User: The target is a PIN domain-containing protein from Bacteroidales: MIKILLDTNIILDIALKREPHFENSAEIFKLIEKYAIEAYISATSVNDIYYIARKEKGNEAARAFITGLVGFVTIAGISRQTVMNALQSEIADFEDALQNYAAIETDCDYIITRNKSDFRHADIIVLTPTEFIASVNDILKA

The starting nanobody is: DVQLQESGGGLVQAGGSLRLSCAASGSLFYMDEMGWWRQAPGKEREFVARIDVLADTELADSVKGRFTISIDSAENTLALQMNRLKPEDTAVYYCFAESSEDYWGQGTQVTVSS

Where do they meet?

Model: On a mostly helical face of the target, where hydrophobic I14, F29, F65, L69 and F72 lie among charged K17, K30, E33 and K57. The binder approaches mainly with CDR1 and CDR2. Every structure and binding outcome here comes from computation, not measurement. Numbering runs sequentially along each chain, without an antibody scheme.

User: What does Y30H/D32A/V53A/L54V do to the binder?

Model: It is predicted to diminish binding. Originally, Y30 hydrogen-bonds to target E33, D32 pairs with target K17, and V53 and L54 lie against target F65. All four shrink, and no reliable pose emerges, so no single swap can be blamed.

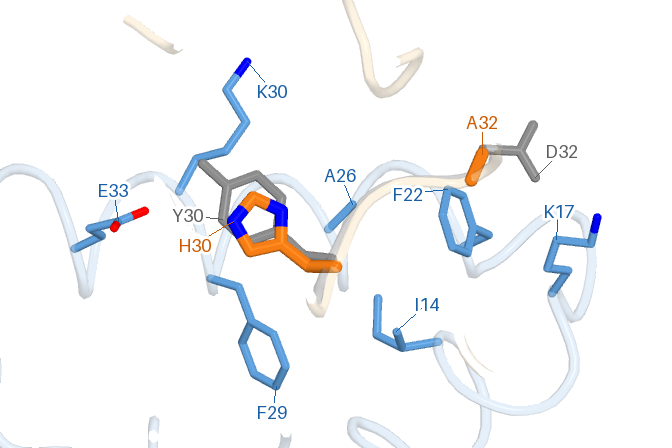
Y30H and D32A near target K17, F22 and E33, with old side chains gray, new ones orange and target residues blue. Each close-up shows one of several predicted models, with close polar atoms joined by dashes; a bond that most other predictions lack is treated as absent in the text.

User: And S27D/Y30H/V53L/Y103R?

Model: This candidate is also predicted to diminish binding, with its placement uncertain. Binder S27 and Y30 both hydrogen-bond to target E33 beforehand, so an aspartate there might be repelled. V53 rests on target F65, while Y103 only grazes target K30.

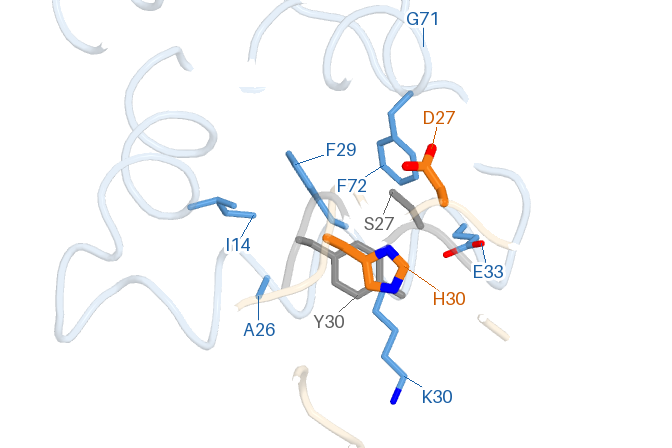
Y30H and S27D near target K30, E33 and F72.

User: How about D52E/V53E?

Model: The pair is predicted to diminish binding and yields no dependable pose. In CDR2, it lengthens the acid paired with target K17 and puts a charge where valine meets target F65. Either could disturb the fit.

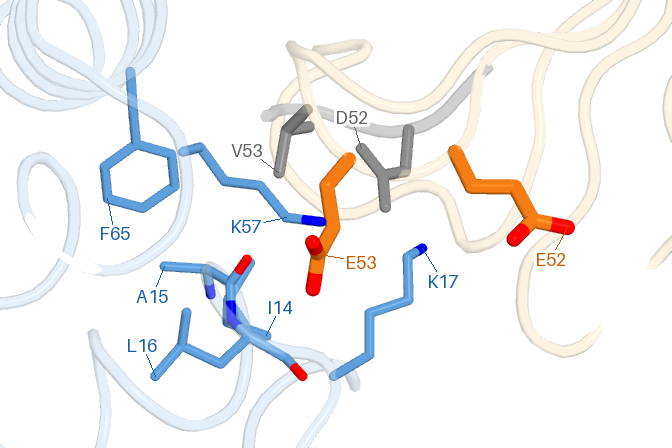
V53E and D52E near target K17, K57 and F65.

User: What about S27A?

Model: It is predicted to boost binding and becomes the running best. This CDR1 residue bonds to target E33 through its backbone, so alanine keeps that bond, along with the contact with target F72. The gain may come from its neighbors: binder F29 reaches target F72, and Y30 trades that residue for packing against target I14 and E33.

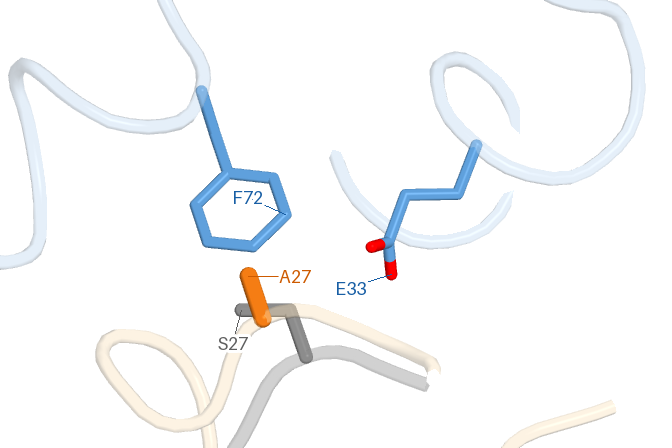
S27A beside target E33 and F72.

User: On that background, V53L/L54R?

Model: Together they are predicted to diminish binding, and the pose becomes unclear. Both original residues touch target F65, and L54 also meets target A61 and K57. Arginine may be unwelcome between hydrophobic surface and a lysine.

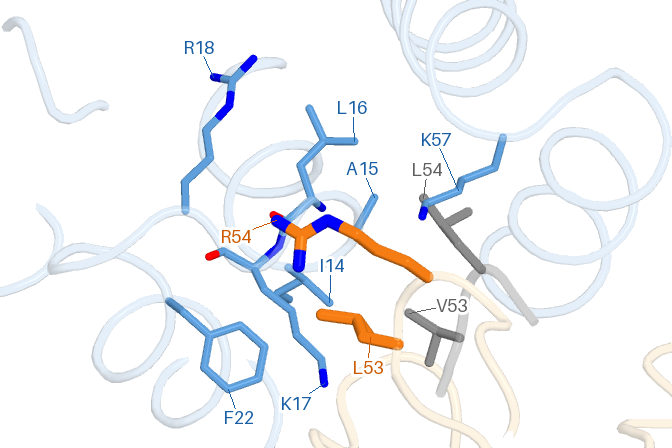
L54R and V53L, laid onto the earlier pose, near target A15, K17 and K57.

User: Y30K?

Model: This swap is predicted to diminish binding sharply, with no convincing pose. The tyrosine lies across target I14, A26, F29 and K30 and hydrogen-bonds to E33. Lysine could pair with that acid, but it lacks the ring and may repel target K30.

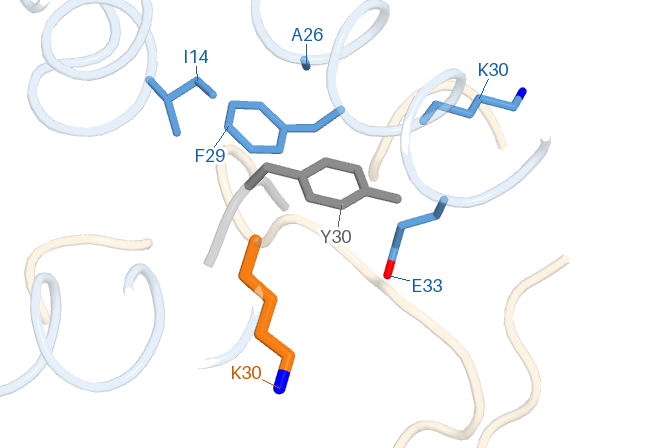
Y30K, laid onto the earlier pose, near target F29, K30 and E33.

User: What happens with A55L?

Model: It is predicted to boost binding greatly and is carried forward. Alanine at this CDR2 position makes no lasting contact, whereas leucine reaches target E60, A61 and A64. Small alanines leave the helix surface open, which probably lets leucine nestle against it.

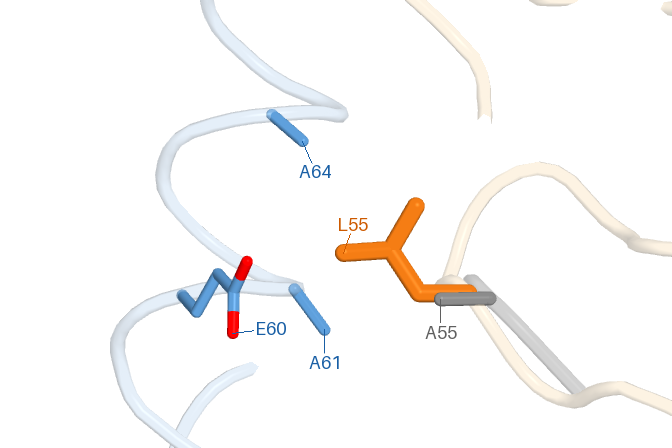
A55L beside target E60, A61 and A64.

User: Then L55M?

Model: Methionine is predicted to diminish binding. It keeps target E60 and A61 but loses A64, suggesting that branched leucine covers this patch better.

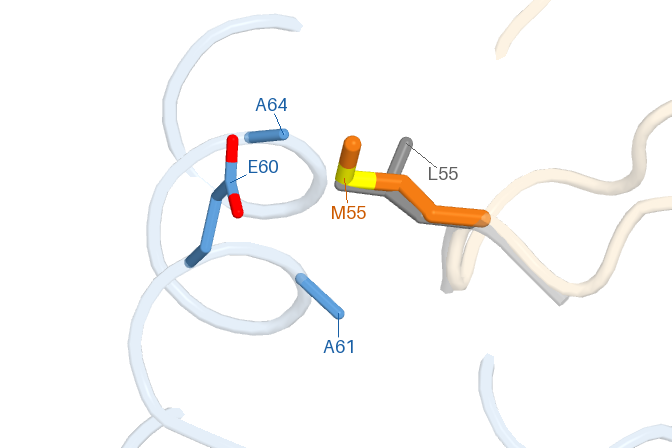
L55M beside target E60, A61 and A64.

User: What about F29T in the binder?

Model: That is predicted to diminish binding. Threonine still touches target F65, G68 and L69 and adds a hydrogen bond to the G68 backbone, but it loses target F29 and F72. The bond apparently cannot replace the hydrophobic bulk.

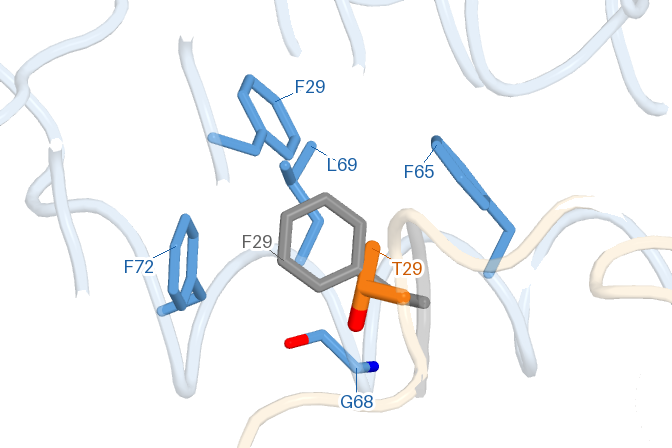
Binder F29T among target F29, F65, G68, L69 and F72.

User: And Y30F?

Model: Removing the hydroxyl is predicted to diminish binding substantially. The ring keeps target I14 and F29 and gains F72, but loses A26, K30 and the hydrogen bond to E33. That bond probably anchors the ring, and a new one from binder S100 to target K30 does not compensate.

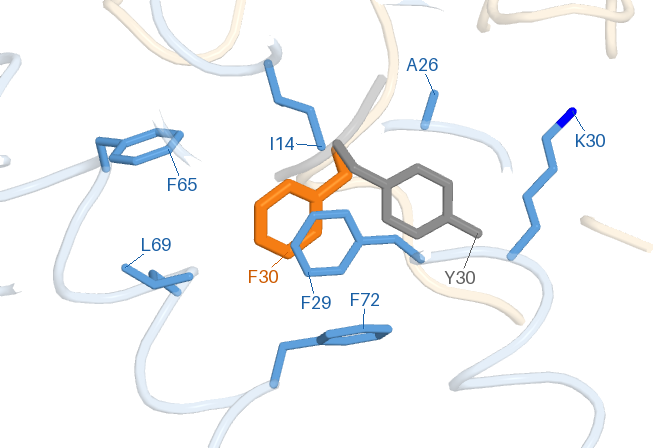
Y30F among target I14, F29, K30 and F72.

User: D32S/Y103Q?

Model: These swaps are predicted to diminish binding markedly. Serine gives up the aspartate's contacts with target K17 and F22, and glutamine loses a marginal touch on target K30. The binder shifts, taking its F29 away from target F29, F65 and G68.

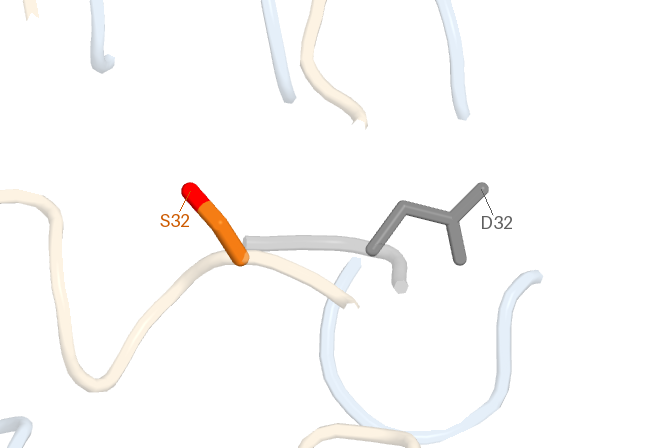
D32S, with the old binder laid onto the new pose and no target residue close enough to draw.

User: How does D32W/L55R fare?

Model: It is predicted to diminish binding heavily. Tryptophan leaves target K17 and F22 and only brushes A26 and K30, while arginine gives up leucine's packing and just skims target A64. Again the binder moves, and its F29 loses the same contacts.

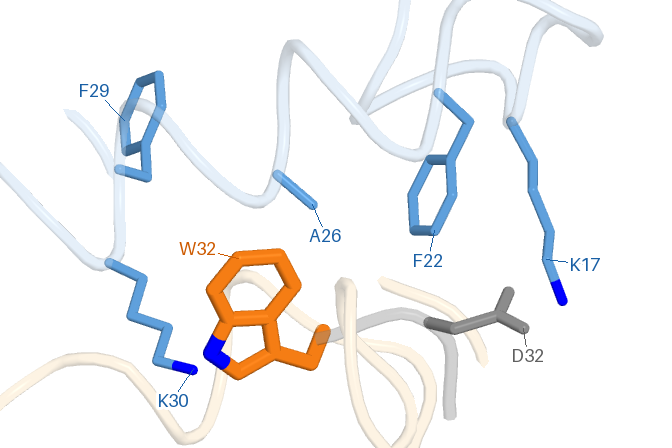
D32W near target K17, F22, A26 and K30.

User: What about A27S/D32Y/E98R/E101S?

Model: Binding is predicted to stay about level, so the running best stands. Binder S27 keeps the alanine's contacts, Y32 lies against target K17 and F22, and R98 makes no stable contact. The salt bridges from D32 to target K17 and from E101 to target K30 disappear, so neither seems indispensable.

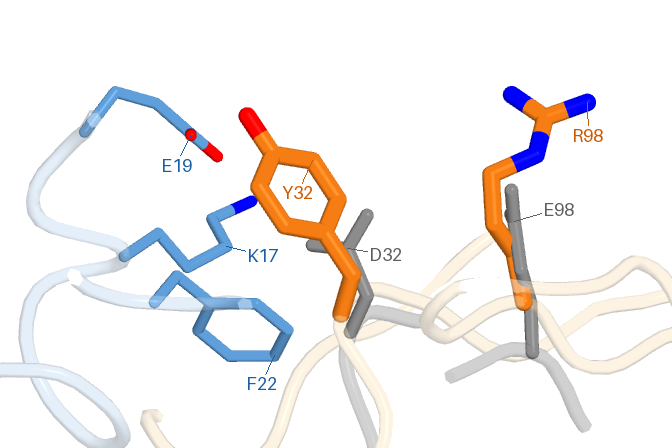
D32Y and E98R, with target K17, E19 and F22.

User: And L54M/S99R?

Model: This pair is predicted to boost binding and becomes the running best. Methionine keeps target A15, K57, A61 and F65 and adds A53. In CDR3, where serine had no regular partner, arginine rests on target F22 and A26 and forms salt bridges with E23 and E27, despite the like charge of target K30 nearby. Either swap could supply the gain.

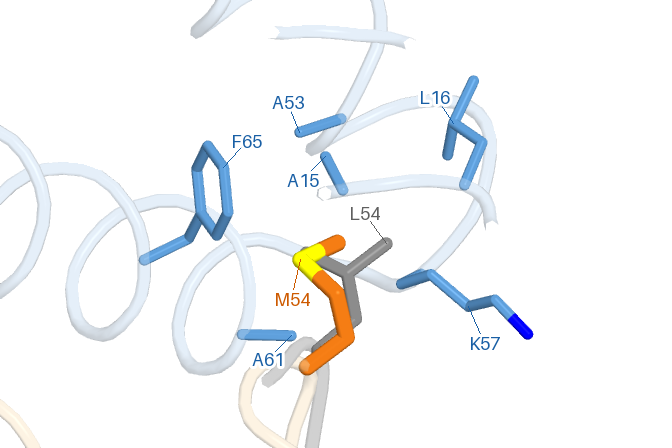
L54M among target A15, A53, K57, A61 and F65.

User: From there, A27S/F29L/D32P/E98R?

Model: The combination is predicted to boost binding, and all four swaps are kept. Leucine holds target F65, G68 and F72 but drops I14, F29 and L69. Proline loses the salt bridge to target K17 yet retains the backbone hydrogen bond and the contact with target F22. Binder S27 matches the alanine's contacts, and R98 has no settled partner. The contacts don't explain the gain, though proline might stiffen CDR1.

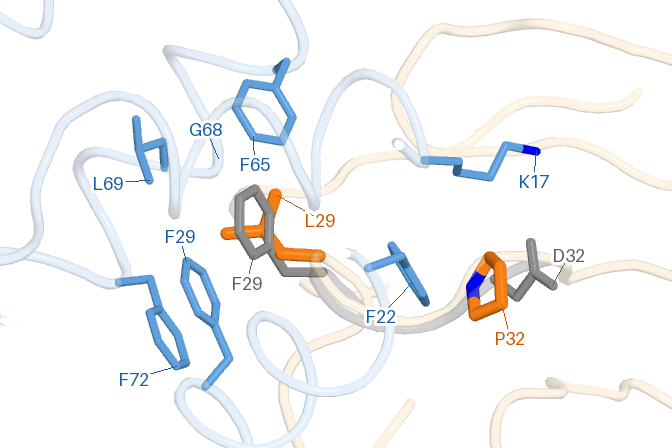
Binder F29L and D32P near target K17, F22, F65 and F72.

User: What does L29F/P32K/M54L/L55N do?

Model: It is predicted to diminish binding. Phenylalanine regains target F29 and L69, and lysine pairs with target E19 but lacks the backbone bond to K17. Meanwhile binder L54 loses target A15 and A53, and N55 scarcely meets the helix. Those losses plausibly outweigh the additions.

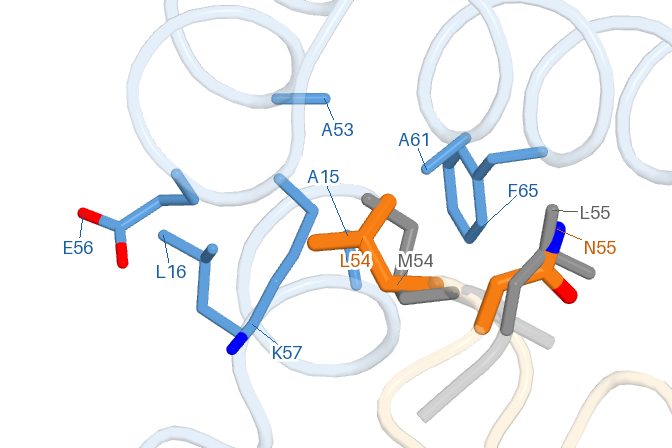
M54L and L55N near target A15, A53, K57 and A61.

User: V53L by itself?

Model: Alone, it is predicted to diminish binding. Valine sits against target F65, whereas leucine only grazes A61, A64 and F65. The compact valine seems the better shape here.

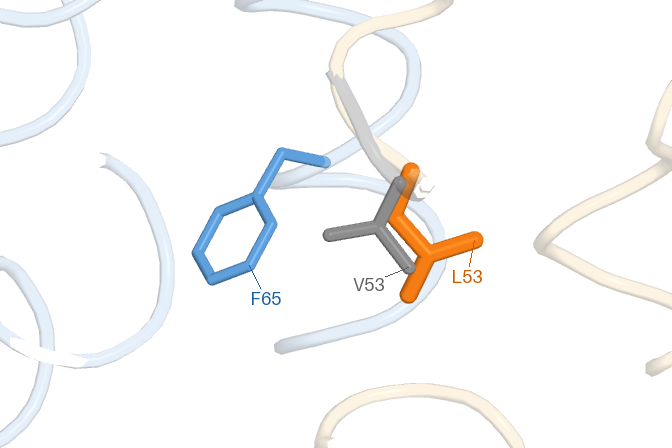
V53L beside target F65.

User: And Y30I?

Model: Isoleucine is predicted to diminish binding. It keeps target A26 and F29 but loses I14, K30 and the hydrogen bond to E33, again suggesting that this position needs tyrosine's reach and hydroxyl.

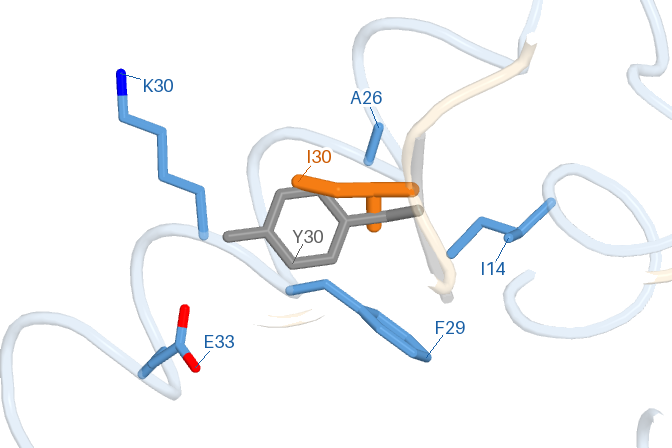
Y30I near target I14, A26, F29, K30 and E33.

User: Which candidate is best overall?

Model: The one carrying F29L/D32P/L54M/A55L/E98R/S99R, with position 27 back to serine. It is predicted to boost binding greatly over the start, and its interface is modelled with confidence.

Its sequence is: DVQLQESGGGLVQAGGSLRLSCAASGSLLYMPEMGWWRQAPGKEREFVARIDVMLDTELADSVKGRFTISIDSAENTLALQMNRLKPEDTAVYYCFARRSEDYWGQGTQVTVSS

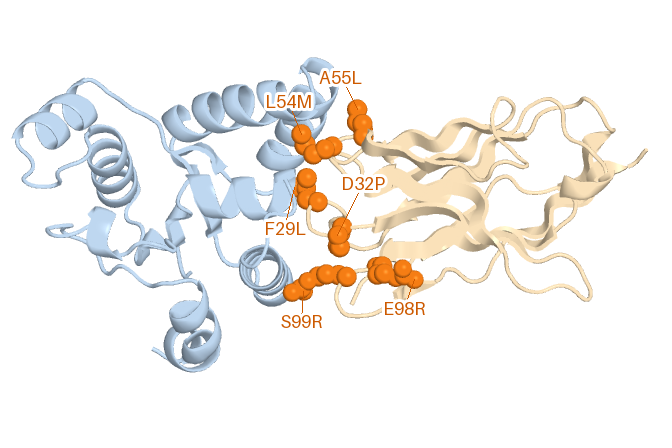
The final complex, with the target pale blue, the binder pale orange and side chains differing from the start as orange spheres.

User: So what does this target want from a binder?

Model: The predictions favor hydrophobic coverage around target F65, edged with polar anchors. In CDR1, that means a small residue at 27, leucine or phenylalanine at 29, and tyrosine at 30 bonding to target E33. Position 32 can be aspartate, proline or tyrosine in the backgrounds tried, each touching target K17 and F22.

In CDR2, they favor valine at 53, methionine or leucine at 54, and especially leucine at 55, against target E60, A61 and A64. Binder D52 and D56 pair with target K17 and K57, though neither is tested alone. In CDR3, arginine at 99 suits target E23 and E27, but its benefit is not separated from that of L54M.

The predictions argue against replacing binder Y30, putting threonine at 29 or enlarging V53. Less certainly, since the evidence comes from combined swaps, they disfavor serine or tryptophan at 32 and charged or polar side chains at 53 to 55.